How does a small protein grip a helical surface on which greasy side chains are interspersed with charged ones? It has to cover the leucines and methionine while leaving nearby arginines, lysines and carboxylates either water or a partner. That is the problem posed by this site on a SWIM zinc finger family protein from Micrococcus, possibly one domain of a larger chain. Every structure here is computed, and every effect on binding is a prediction rather than a measurement.

The target sequence is: MATADSGDVLPHLRTEAIRAVVGPTSADRGFAVAASGAVGRLRYDAATGRLSASVQGTAPSPYRVQVQLQEAYDDAAEDGAGALMEPVGGRCTCPVGTDCKHVAAALYQVVRLDADQALDDARRKLAEMVTTADALPAPAGRGHDDGGPARPPGVRPL

The starting design, an 84-residue minibinder, is: DLSFIIEAAERIKEMLEFLRDYGDPEEIERVKKQIREFVEQFEKDEERAKKSGYFDYNQFRDAGKEMGDVHDDLKEIVEEKKAQ

The binder lays its second and third helices along a target stretch running roughly from Val111 to Pro139. Mutations always refer to the binder, and each mutant is made from, and compared with, the best design so far.

The first mutant combines Y57E, F60L and V78A, all in helix 3. Binder Tyr57 rests against target Phe31, Tyr108, Val111, Arg112 and Ala115, Phe60 against target Leu119, and Val78 against target Thr132, Ala135 and Leu136. Predicted binding is reduced, and the mutations are dropped. The model cannot place this binder reliably, so its new contacts are unknown. All three changes remove nonpolar surface, a plausible cost, but their shares cannot be separated.

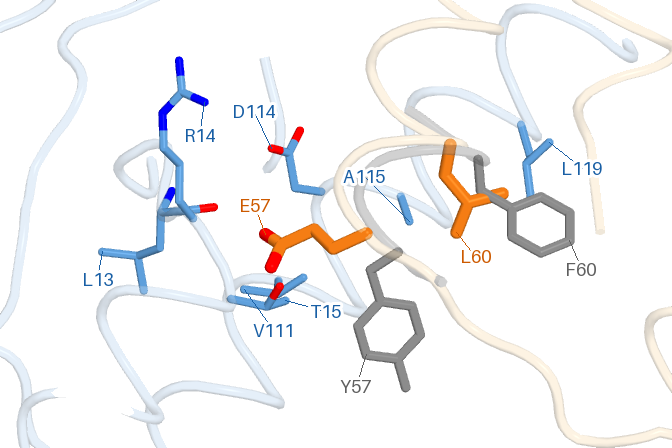
Y57E and F60L overlaid on the earlier pose near target Val111, Asp114, Ala115 and Leu119, with old side chains gray, new ones orange and target residues blue. Only one of the repeated predictions is pictured each time, with dashes for its possible hydrogen bonds; the text follows the consensus of the predictions, so the two can differ.

Next come R36I and E46Y in helix 2, together with Y57D. Binder Arg36 touches target Val130 and forms a salt bridge with Asp134, Glu46 pairs with target Arg123, and Tyr57 occupies the patch just described. The mutant scores below the starting design in the prediction, again without a trustworthy pose. Giving up two charge pairs and putting a carboxylate in place of a packed ring could each contribute.

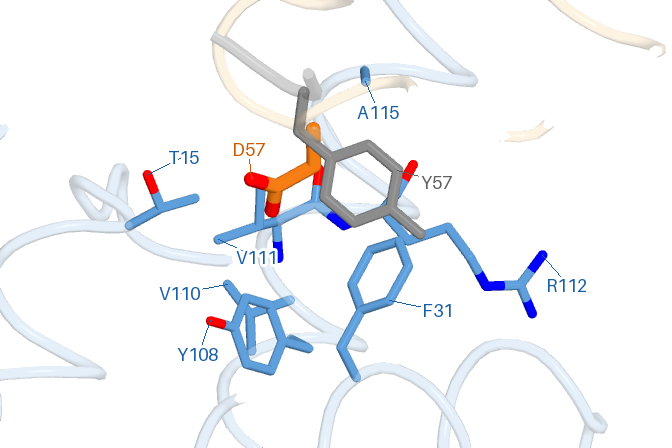
Y57D overlaid on the earlier pose, near target Phe31, Tyr108, Val111, Arg112 and Ala115.

Another mutant carries E46F, L74K and K81A. Besides the partner of target Arg123, it replaces two helix 3 residues: Leu74, which lies on target Thr132, Ala133 and Leu136, and Lys81, which touches target Pro137. It comes out behind in the prediction, and the starting design stays. No dependable pose emerges. Burying a lysine's charge in leucine's place would be costly, though the other mutations may matter as much.

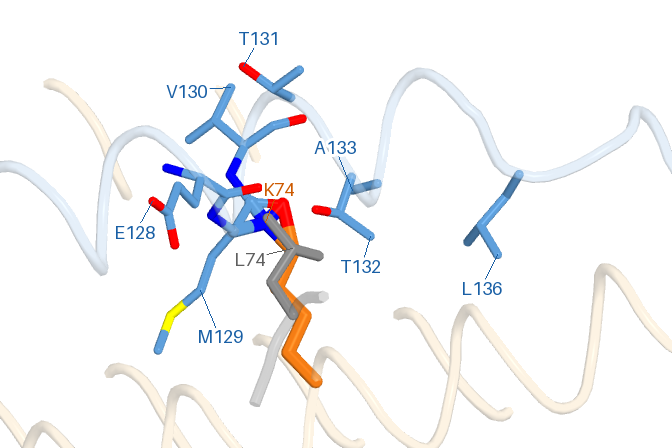
L74K, with target Met129, Thr132, Ala133 and Leu136.

G68V changes a single helix 3 residue, a glycine that only grazes target Lys125. Predicted binding is greatly improved, and this becomes the best design so far. Val68 packs against target Asp121 and Lys125. Elsewhere, binder Phe55 reaches target Phe31, Asn58 hydrogen-bonds to the backbone of target Thr15, and Arg61 meets target Ala115, while His71 loses its packing on target Thr132. Valine probably fills a space that glycine leaves empty, and it may also make the helix less flexible. Notice that even charged target residues offer carbon atoms to pack against.

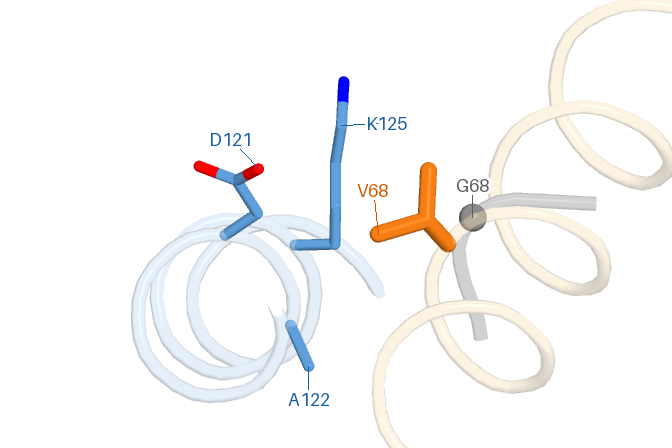
G68V, with target Asp121, Ala122 and Lys125.

With Val68 in place, the next mutant adds E29A, G64A and M67L. Binder Glu29, in helix 2, has no lasting target contact. In helix 3, Gly64 skims target Ala118, Leu119 and Ala122, and Met67 lies on target Ala122, Leu126 and Met129. The combination comes out behind in the prediction and is set aside. Ala64 packs on Ala118 and Leu119, Leu67 keeps Ala122 and Leu126 but misses Met129, and Ala29 makes no steady contact. The bridge from binder Arg36 to target Asp134 also disappears. These losses may outweigh the added packing, but no single mutation can be blamed.

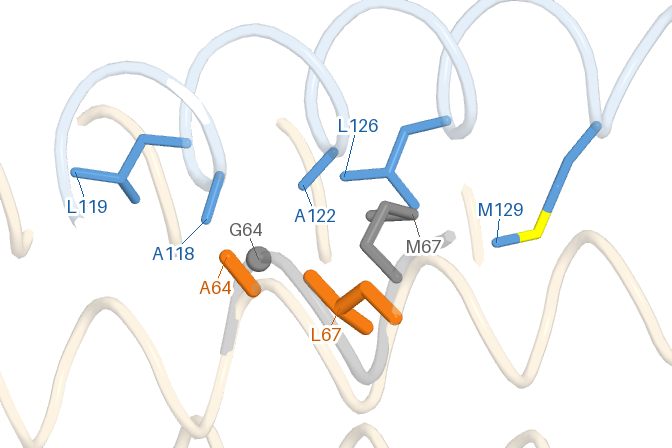
M67L and G64A, with target Ala118, Leu119, Ala122, Leu126 and Met129.

I35V shortens a helix 2 side chain that touches target Met129 and Ala133. Predicted binding is essentially unchanged, and Ile35 is retained. Valine reaches the same two residues, which suggests that isoleucine's extra carbon adds little here.

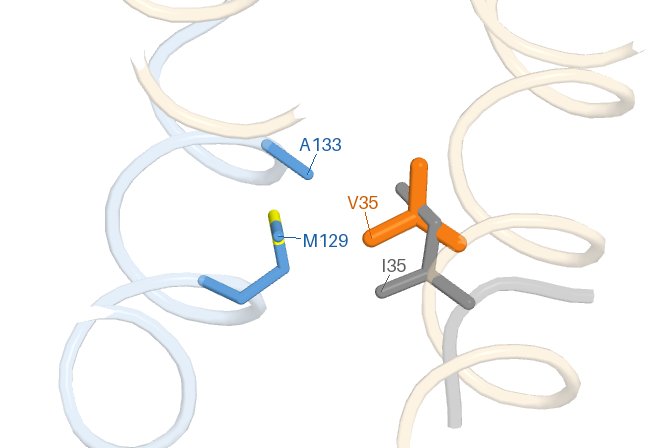
I35V, with target Met129 and Ala133.

G64A and M67L now return with F38Y. Binder Phe38, in helix 2, only brushes target Met129, while Gly64 and Met67 sit as before over the stretch from target Ala118 to Met129. Predicted binding is improved, and all three mutations join Val68 in the best design so far. Tyr38 packs on Met129, Ala64 on Ala118 and Leu119, and Leu67 on Ala122, Lys125, Leu126 and Met129. Binder Glu43 also meets target Leu126, although His71 gives up its hydrogen bond to target Thr132. Fuller coverage of the nonpolar strip is a likely explanation. It is tempting to credit tyrosine, but this mutant also differs from the earlier trio by keeping Glu29.

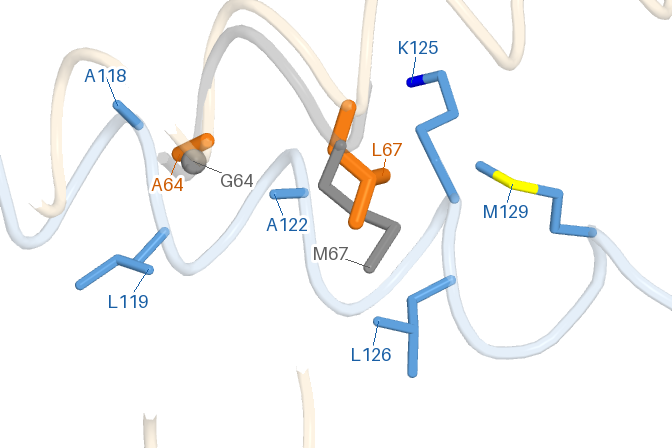
M67L and G64A, with target Ala118, Leu119, Ala122, Lys125, Leu126 and Met129.

The following mutant has P25F in helix 2 and V70A and H71D in helix 3. Binder Pro25 touches target Pro139, Val70 touches target Met129, and His71 packs on target Lys125 and Glu128, hydrogen-bonding to the latter. It scores far below the best design so far in the prediction, and its placement is too uncertain to read. An aspartate could be repelled by Glu128 and an alanine could leave Met129 less covered, but neither idea is tested alone.

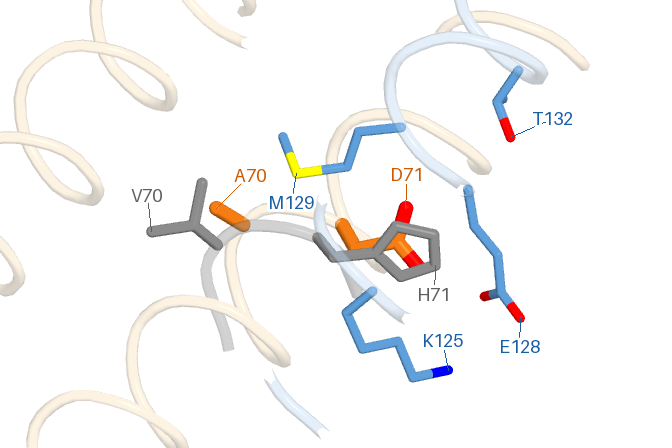
H71D and V70A, with target Lys125, Glu128, Met129 and Thr132.

F55K alters the loop before helix 3, where binder Phe55 now rests on target Leu119. Predicted binding is sharply reduced, so phenylalanine stays. Lys55 lies against target Phe31 instead. New polar contacts form, including a bridge from binder Lys32 to target Asp134, but Glu26 loses its bridge to target Arg151 and Ile35 leaves target Ala133. The ring probably shields Leu119 in a way that a flexible, charged chain cannot.

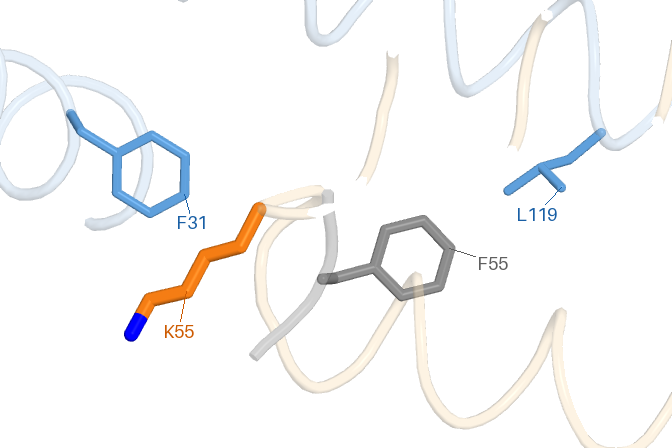
F55K, with target Phe31 and Leu119.

E29A is then tried alone, at a position where binder Glu29 makes only glancing contact with target Pro139. The mutant comes out behind in the prediction and is not kept. Ala29 has no steady partner, and two salt bridges vanish: binder Glu26 to target Arg151, and binder Arg36 to target Asp134. The residue's own contacts do not explain this, so the effect may be indirect. The Arg36 bridge is also lost in the earlier mutant containing E29A, which may account for part of that result.

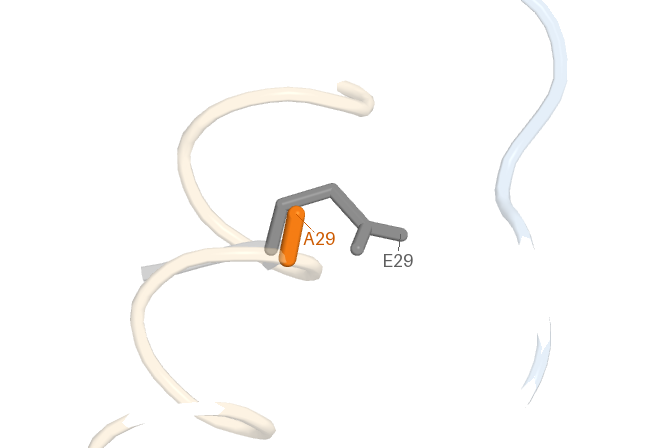
E29A, with the old binder overlaid on the new pose and no target residue near enough to draw.

Y38H replaces the binder tyrosine on target Met129 with a smaller, more polar ring. Predicted binding is greatly reduced. The binder adopts a different pose, with His38 against target Leu126. Histidine seemingly offers too little nonpolar surface to hold the original arrangement, and Tyr38 remains.

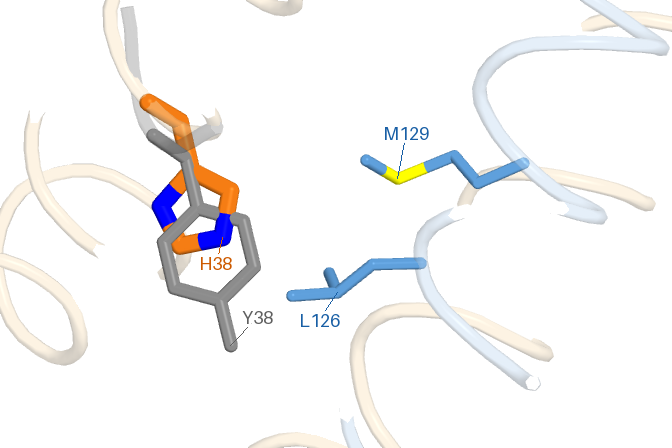
Y38H, with target Leu126 and Met129.

Y57V changes binder Tyr57 by itself, which in the current design packs on target Arg112 and Ala115. This mutant falls far behind in the prediction. Val57 touches target Asp114 and Ala115, and the pose shifts: binder Tyr38 and Val39 come off target Met129, and Glu46 ends up near the like charge of target Asp120. Valine probably lacks the reach and broad face of the ring. That reading also fits the earlier glutamate and aspartate mutants, although those carry other changes.

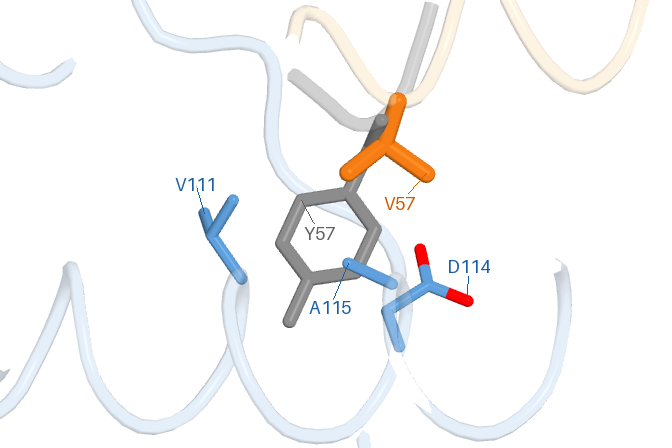
Y57V, with the old binder overlaid on the new pose, near target Val111, Asp114 and Ala115.

Three helix 2 mutations follow: E26Q, V39L and E46Y. Binder Glu26 and Glu46 form salt bridges with target Arg151 and Arg123 respectively, and Val39 packs on target Leu126 and Met129. The prediction puts the mutant far below the best design so far. Gln26 has no lasting contact, Leu39 trades Met129 for Arg123, and Tyr46 hydrogen-bonds to target Asp116 and touches Leu119. Binder Lys32 replaces Arg36 as the partner of target Asp134. The new contacts apparently do not repay the lost charge pairs and altered packing, though each mutation's part is unknown.

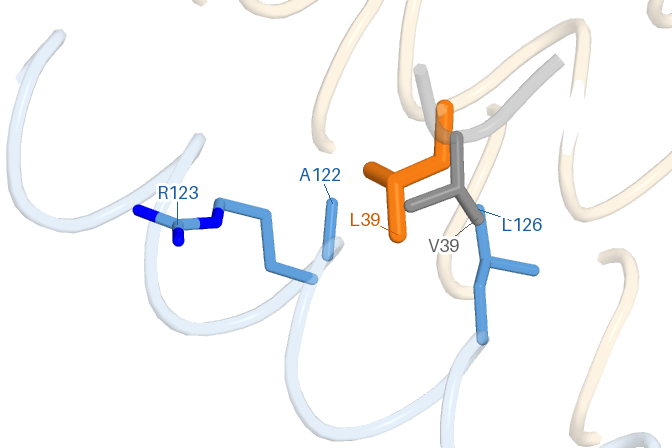
V39L, with the old binder overlaid on the new pose, near target Ala122, Arg123 and Leu126.

Y38V puts a short, branched side chain in place of the binder ring on target Met129. Here predicted binding is reduced by a wide margin. Val38 finds no steady partner, and the binder sits differently. Taken with histidine, this suggests that position 38 needs a large, mostly nonpolar side chain. Whether the tyrosine hydroxyl matters remains open.

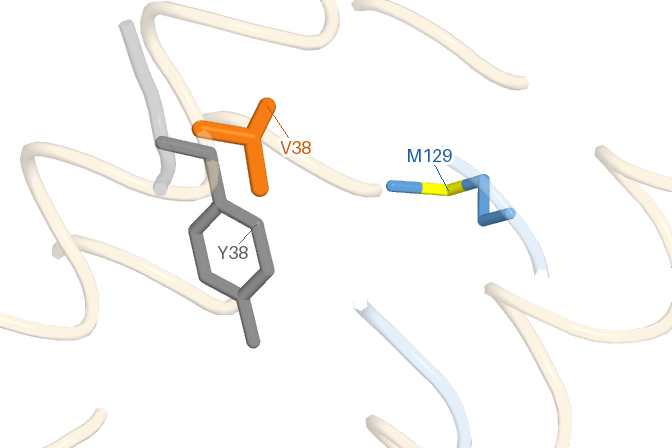
Y38V, with target Met129.

F60V, V68F and L74I reshape helix 3 while keeping it hydrophobic. Binder Phe60 covers target Leu119, Val68 now contacts target Asp121 and Ala122, and Leu74 lies on target Thr132, Ala133 and Leu136. The mutant comes out far behind in the prediction. In a shifted pose, Val60 scarcely reaches Leu119, and neither Phe68 nor Ile74 keeps a steady contact. Size and shape seem to matter as well as greasiness. Phenylalanine may overfill the space that suits valine at 68, but the other changes could equally move the helix.

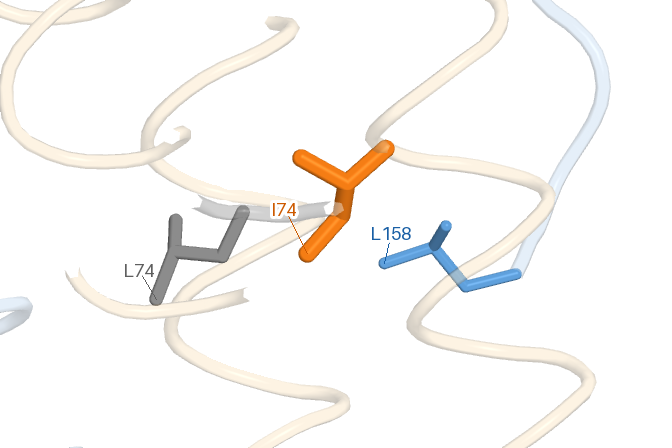
L74I, with the old binder overlaid on the new pose, near target Leu158.

The best design overall carries F38Y, G64A, M67L and G68V. Its predicted binding is greatly improved over the start, and its interface is modelled with confidence.

Its sequence is: DLSFIIEAAERIKEMLEFLRDYGDPEEIERVKKQIREYVEQFEKDEERAKKSGYFDYNQFRDAAKELVDVHDDLKEIVEEKKAQ

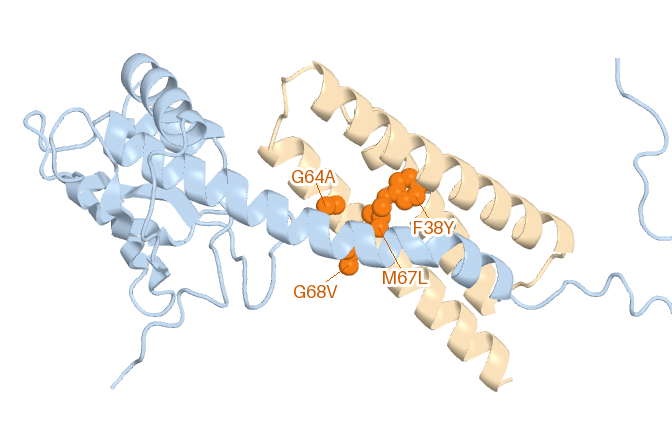
The whole final complex, with the target pale blue, the binder pale orange and side chains that differ from the start as orange spheres.

The predictions favor a binder that closely covers the target's nonpolar strip of Ala115, Leu119, Ala122, Leu126, Met129, Ala133 and Leu136. The clearest evidence from single mutations supports valine over glycine at binder position 68, and large aromatic rings at 38, 55 and 57, facing target Met129, Leu119 and Arg112 with Ala115 respectively. Position 35 accepts isoleucine or valine. Ala64 and Leu67 are supported only as part of a group, as is keeping Val39, Phe60, Val70, His71 and Leu74.

Around that strip, the favored design pairs binder Glu26, Arg36, Glu46, Arg61 and Asp62 with target Arg151, Asp134, Arg123, Asp114 and Arg14 respectively, though none of these bridges is tested alone. It also keeps Glu29, despite that residue's slight contact. The predictions argue against shrinking the aromatic rings or replacing them with charges, and more tentatively against trading salt bridges for bulk or assuming that one hydrophobic shape can stand in for another.